The binder covered a patch of a copper-binding protein where short strands, flanked by loops and helical turns, presented a tryptophan, several aliphatic side chains and exposed backbone groups.

Target sequence: MHTPLRIAGLAASLLCAALPASARDLTKGRTDLPDLVLGDDQGNDYAVSAKDIEMEAGKAYRLRITAKGQKEYKFFAPEFFRGVWMNQIIVNHLEVHMAGPPHHLEFDDQGTMEVEFVTVRAGEFPWFVQGLESRGMTGRFIVK

Starting minibinder, 64 residues: SPSPRYYFREFLRALRELLESGSATEQDVFQLFLKYFDKLIDSEYYDEFYARAMAAMNYIRRRQ

Backbone model:
């Protein structure tokens, strides 16, 4: 495939053929986001490592969500999940390929779920741990 | 402008043609998803649109 359309075909209408960032292979170039950690190992089951997680639209990301606390954590972000291409979820190196976005992610024990996705919809989308919102377990995915 | 129903039908037609070609890649399915995303994201067809794109992606992965 000829890579640099911007170089070869700019005469008259080549700029119309400039490839958008979304033309790249969605399985490559994935950016690791900082881990989102629920609870801590110091006895604070309501700790969160970050509330706002910033991303760019049209980019491939990996987010590790880790439960360290002793509570059950039901992680919800339905508007975010529906607005991204959910490539797969990885638990203990096992790949889950879905037929749609997940409803929520549920941690009945300590562990990590890796969510691999491509951002599509720009906006600010709440995430929350159901039932623990009043304890401060909520935040935003910010897609610019 | 065309309705969300029209765009969903066009997506399904395009997806069928893509899969029947025998040469569709994951990138091809993803680009088709992007083409119709803005037309369908706020419509009653979105959940099925997403599911059909995902099913196509999973089908292609089995053949790889």
């Amino acid at each position: 495939m000829h890579t640099p359309l911007r170089i070869a075909g700019l005469a008259a209408s080549l700029l119309c053929a400039a490839l958008p960032a979304s033309a790249r292979d969605l399985t490559k170039g994935r950016t690791d986001l900082p881990d989102l950690v629920l609870g801590d190992d110091q006895g604070n089951d309501y700790a969160v490592s970050a509330k706002d997680i910033e991303m760019e639209a049209g980019k491939a990301y990996r987010l590790r969500i880790t439960a360290k606390g002793q509570k059950e954590y039901k992680f919800f972000a339905p508007e975010f999940f529906r607005g991204v291409w959910m490539n797969q979820i990885i638990v203990n190196h096992l790949e889950v390929h879905m037929a749609g976005p997940p409803h929520h992610l549920e941690f009945d024990d300590q562990g990590t779920m890796e969510v691999e996705f491509v951002t599509v919809r720009a906006g600010e989308f709440p995430w929350f741990v159901q039932g623990l919102e009043s304890r401060g377990m909520t935040g935003r995915f910010i897609v610019k | 402008s065309p309705s969300p129903r029209y765009y969903f039908r066009e997506f399904l037609r395009a997806l069928r043609e893509l899969l029947e070609s025998g040469s569709a890649t994951e990138q091809d399915v993803f680009q088709l998803f992007l083409k119709y995303f803005d037309k369908l994201i706020d419509s009653e067809y979105y959940d099925e649109f997403y599911a059909r794109a995902m099913a196509a992606m999973n089908y292609i992965r089995r053949r790889q």

The binder's second helix lay against target Leu26, Trp85, Val118 and Val120, and the following loop met target Arg82 and Arg121. Its third helix followed the target strand from Val84 to Asn87 and the loop from Met98 to Pro101. All structures and outcomes here were computed, and none was checked by experiment. Each mutant was built from and compared with the incumbent, the best design up to that point.

Once Q31R was in the sequence, predicted affinity was essentially unchanged. Gln31, on the second helix, had only grazed target Ala23, and arginine found no lasting partner. The starting design remained the incumbent.

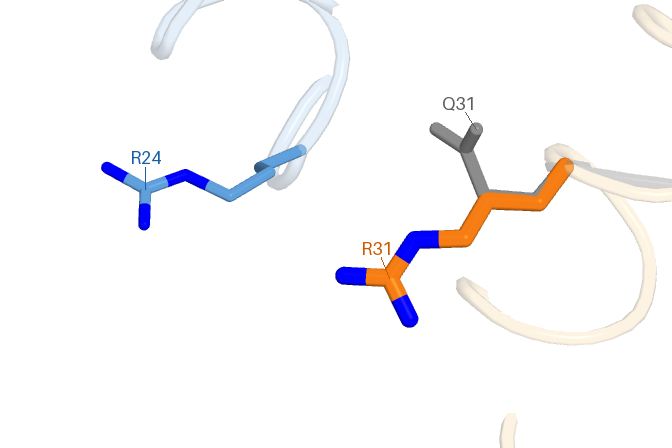
Q31R near target Arg24, with the old binder overlaid on the new pose, the old side chain gray, the new one orange and the target blue. In every panel, a dashed line is a polar contact in that particular model; a bond that most other predictions lack is treated as absent in the text.

F30Y weakened predicted binding. On the second helix, either ring lay against target Leu26, Trp85 and Val118. The added hydroxyl gained no hydrogen bond, so it probably paid a cost for leaving water for this nonpolar patch.

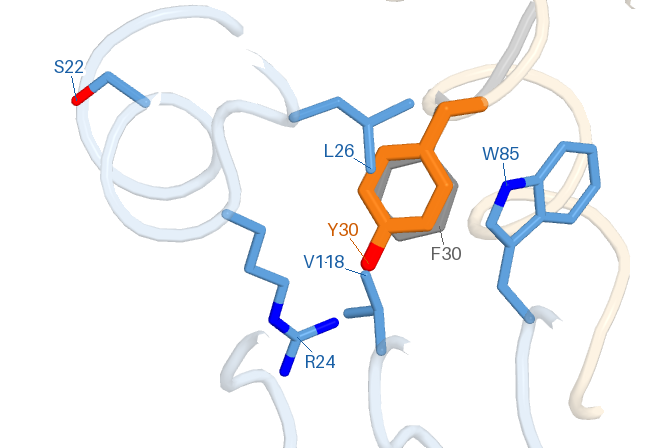
F30Y among target Leu26, Trp85 and Val118.

Were the binder to take on F37I, the expected result would be weaker binding. Phe37, late in the second helix, had spanned target Gly83, Val120 and Arg121, whereas isoleucine reached only Val120. The salt bridge from binder Asp42 to target Arg121 also disappeared, suggesting that the ring had helped position the arginine.

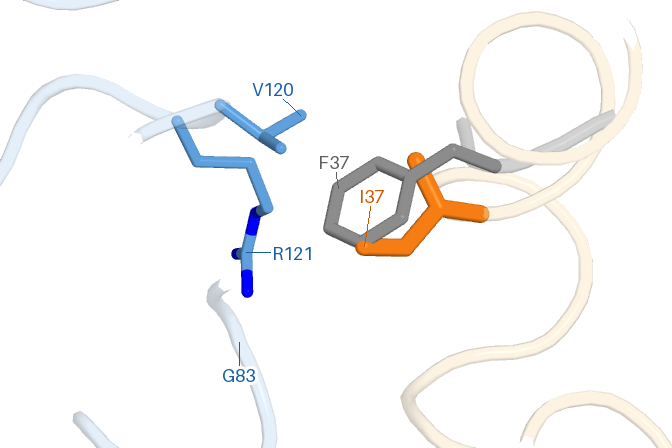
F37I beside target Gly83, Val120 and Arg121.

With Y50F in the sequence, predicted affinity was far lower. Tyr50, on the third helix, had hydrogen-bonded to the backbone of target Val84 and Met86 while resting on Gly100 and Pro101. The mutant could not be placed reliably on the target. Since only the hydroxyl had been removed, those bonds appeared to anchor the binder.

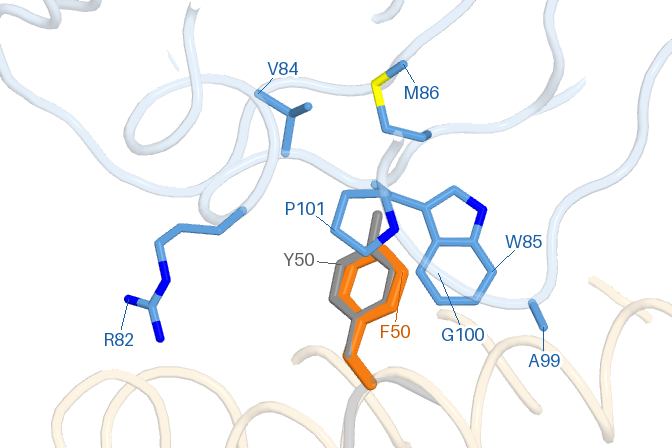
Y50F overlaid on the earlier pose, near target Val84, Met86, Gly100 and Pro101.

Y50R greatly weakened modelled binding. Arginine still touched target Pro101, but bonded to the backbone of Phe81 and Arg82 instead of Val84 and Met86. Binder Asn58 and Arg61 also lost hydrogen bonds. A long, flexible donor evidently could not reproduce the geometry of a hydroxyl held on a ring.

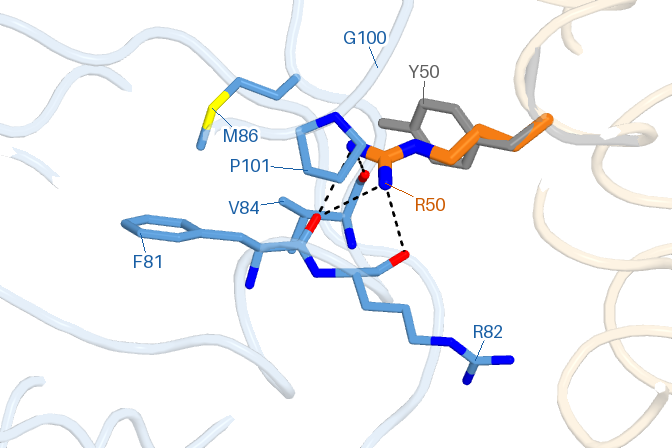
Y50R near target Phe81, Arg82, Val84 and Met86, with the old binder overlaid on the new pose.

Were the binder to adopt Q27V, no real change in binding would be expected. Gln27, on the second helix, had bonded to the backbone of target Ala23 and Arg24. Valine leaned on Arg24 instead, and binder Leu34 gained contact with target Leu19. The lost bonds were perhaps worth little, or were offset by the new packing.

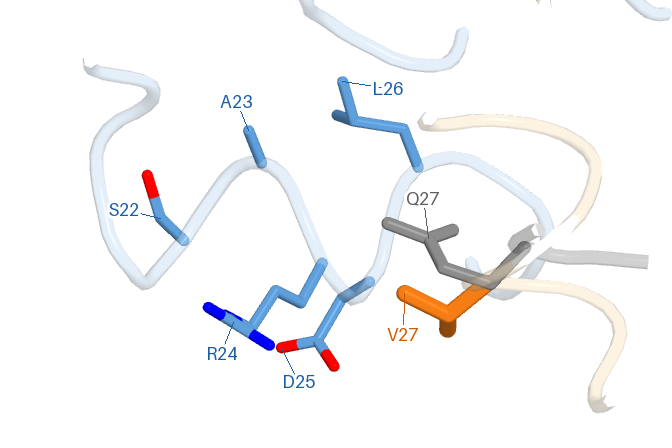
Q27V beside target Ala23, Arg24 and Asp25.

Once F33I was present, computed affinity fell steeply. Like the phenylalanine before it, this second-helix isoleucine touched target Trp85, but the binder shifted. Despite some new contacts along that helix, binder Tyr50 lost its bond to target Val84, and Phe37 its contact with target Arg121. A flat ring here probably helped seat both helices.

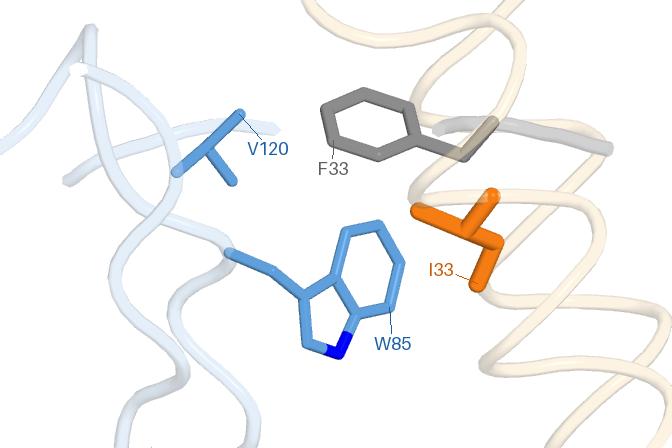
F33I with target Trp85 and Val120.

F33Y had no appreciable effect on predicted binding. Tyrosine kept an aromatic ring against target Trp85, consistent with a need for that shape. Binder Asp47 gained a salt bridge to target Arg82 as Asp42 lost its own to target Arg121, possibly an even trade.

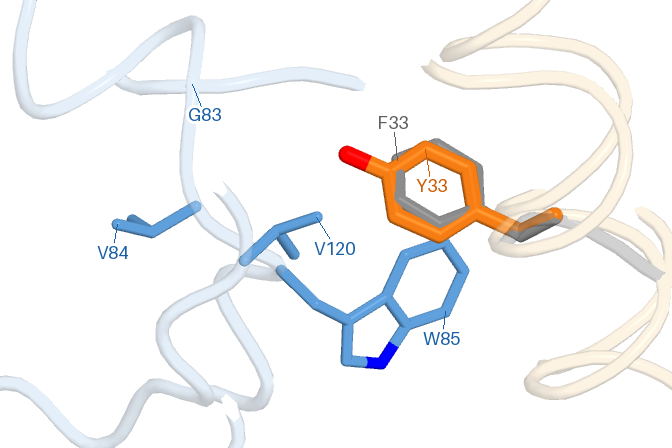
F33Y near target Trp85 and Val120, with the old binder overlaid on the new pose.

Were the binder to carry M57V, predicted binding would stay about the same. Met57, on the third helix, had touched target Leu26 and Trp85. The shorter valine kept only Trp85, while binder Arg61 gained a hydrogen bond to target His97. Methionine's reach toward Leu26 therefore seemed dispensable.

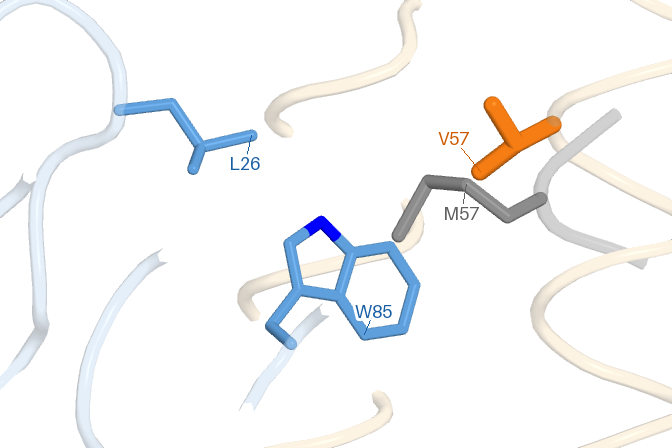
M57V beside target Leu26 and Trp85.

With Y46D in place, predicted affinity was lower. Tyr46, early in the third helix, had lain along target Arg82 and bonded to its backbone. Aspartate scarcely reached it, and binder Ile41 lost contact with target Arg121. A complementary charge apparently could not make up for the missing length and surface.

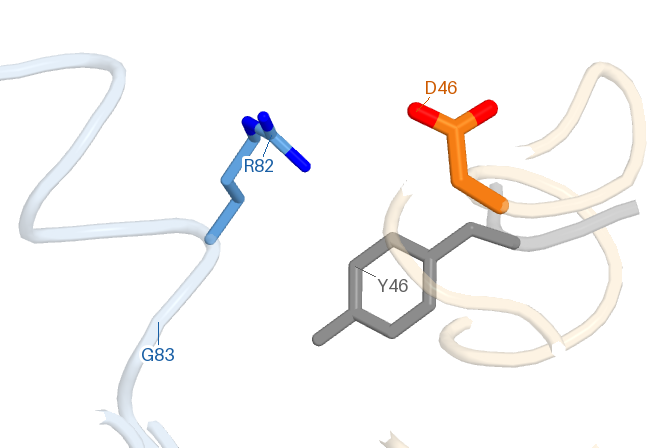
Y46D with target Arg82 and Gly83.

Q27E left modelled binding about the same. Glutamate gave up glutamine's bonds to the target backbone and merely brushed Ala21, Arg24 and Leu26. This again suggested that those bonds contributed little, perhaps because water competed for them.

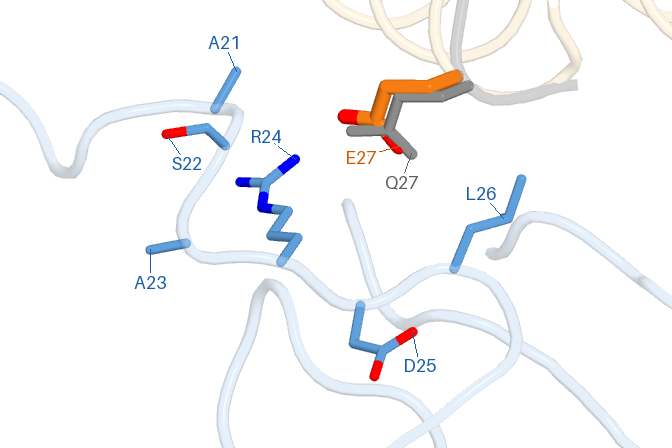
Q27E near target Ala21, Arg24 and Leu26.

Were the binder to take on F30N, predicted binding would weaken. Asparagine kept contact with target Leu26 and hydrogen-bonded to Trp85, but lost the ring's packing against Trp85 and Val118. Binder Arg61 also lost a bond to target Asn87. As with tyrosine, added polarity seemed ill suited to this patch, and the starting design was still the incumbent.

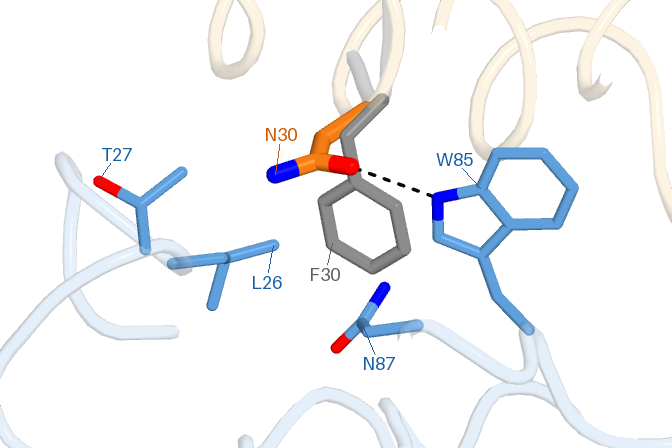
F30N near target Leu26, Trp85 and Asn87, with the old binder overlaid on the new pose.

Once M54Q was in the sequence, predicted affinity was higher. Met54, on the third helix, had nestled among target Trp85, Met86, Ala99 and Gly100. Glutamine kept most of that packing, reached Met98 and added hydrogen bonds to the backbone of Met86 and Gly100. Similar in length to methionine, it probably filled the same space while its amide satisfied polar groups there. This mutant became the incumbent.

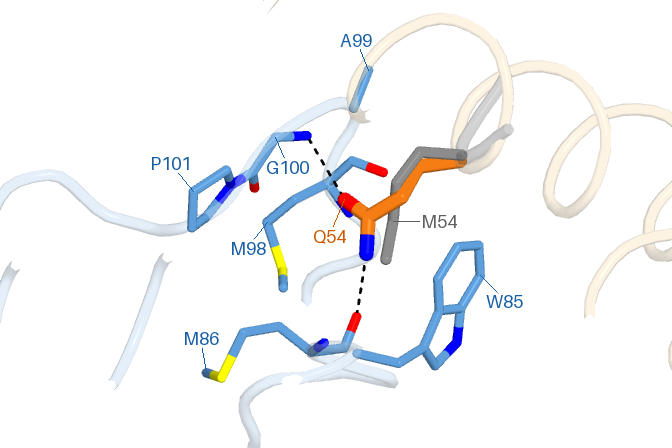
M54Q among target Trp85, Met86, Met98 and Gly100.

Q27N, added to M54Q, made no clear difference to computed binding. In this incumbent, binder Gln27 only skimmed target Arg24 and Asp25, as did the shorter asparagine. There was apparently little to lose, and the change was not kept.

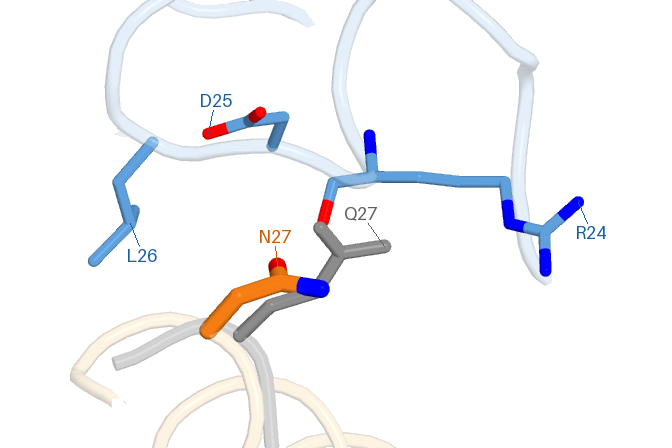
Q27N beside target Arg24, Asp25 and Leu26.

Were the incumbent to take on M57K, the predicted result would be stronger binding. Lysine gave up methionine's contact with target Leu26, stayed against Trp85 and bonded to the backbone of Met86 and Asn87. Its hydrocarbon stem plausibly suited the tryptophan while its amine reached the strand's carbonyls, which neither methionine nor valine could hydrogen-bond to. Elsewhere, binder Val29 met target Trp85 and Gln27 bonded to the target backbone at Leu26, although binder Gln54 lost its bond to target Gly100. The double mutant became the incumbent.

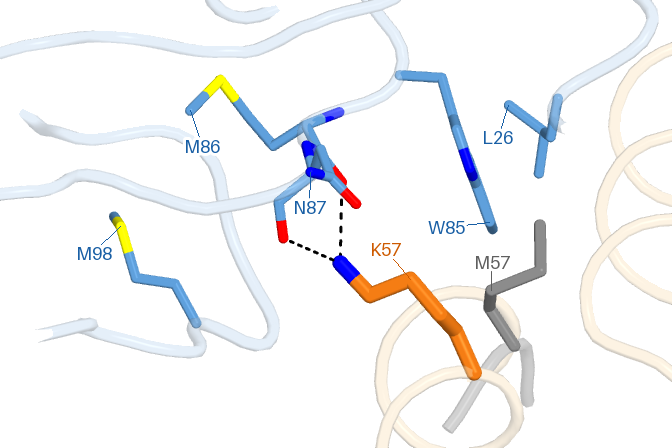
M57K with target Leu26, Trp85, Met86 and Asn87.

With A53P added, predicted affinity dropped sharply. Binder Ala53 had sat against target Trp85, and the mutant yielded no trustworthy bound arrangement whose contacts could be compared. Proline lacks the backbone hydrogen that a helix needs, so it probably distorted the third helix.

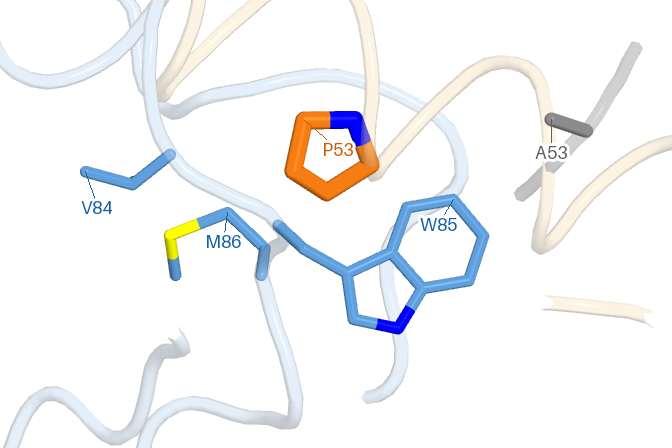
A53P overlaid on the earlier pose, beside target Val84, Trp85 and Met86.

Y50S severely weakened predicted binding. Serine only grazed target Ala99, losing tyrosine's bonds to Val84 and Met86 and its packing against Gly100 and Pro101. A new salt bridge from binder Asp47 to target Arg82 did not compensate. The hydroxyl seemed useful only with a ring to carry it to the strand.

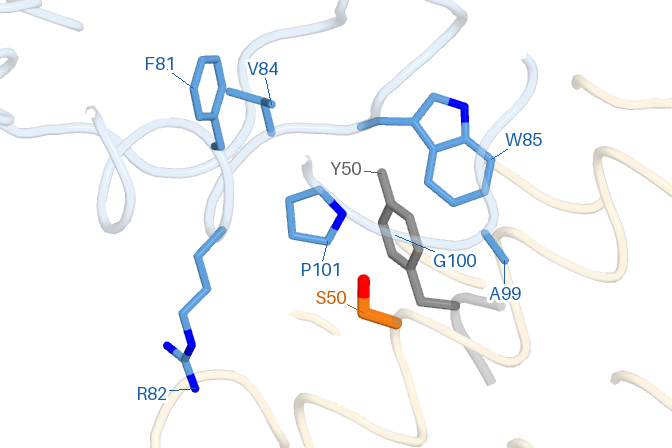
Y50S near target Val84, Ala99, Gly100 and Pro101.

The best design overall carried M54Q and M57K, and was predicted to bind far better than the starting one.

Final sequence: SPSPRYYFREFLRALRELLESGSATEQDVFQLFLKYFDKLIDSEYYDEFYARAQAAKNYIRRRQ

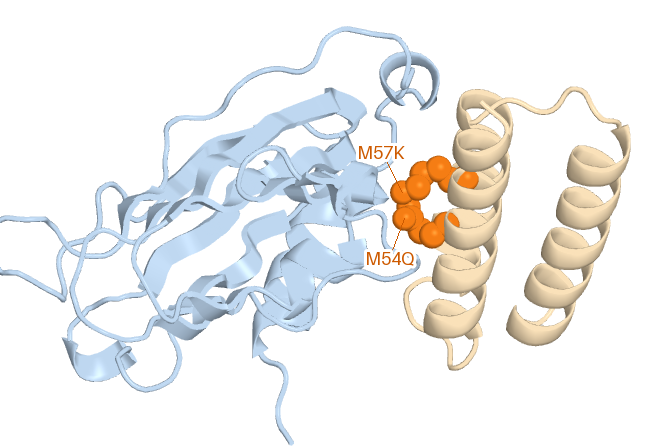
The final complex, with the target pale blue, the binder pale orange and the M54Q and M57K side chains as orange spheres.

The predictions favored a binder that surrounded target Trp85 with nonpolar surface and hydrogen-bonded to the neighboring backbone. On the binder's third helix, this meant tyrosine at position 50, with both ring and hydroxyl, and long side chains with polar tips at 54 and 57, namely glutamine and lysine. Binder Tyr46 supplied the reach to target Arg82. On the second helix, the predictions favored phenylalanine at 30 and 37 and an aromatic ring at 33, whereas positions 27 and 31 tolerated the changes tried. They argued against polar groups at 30, smaller replacements for the interface aromatics, proline within the third helix and, in every form tried, the replacement of Tyr50.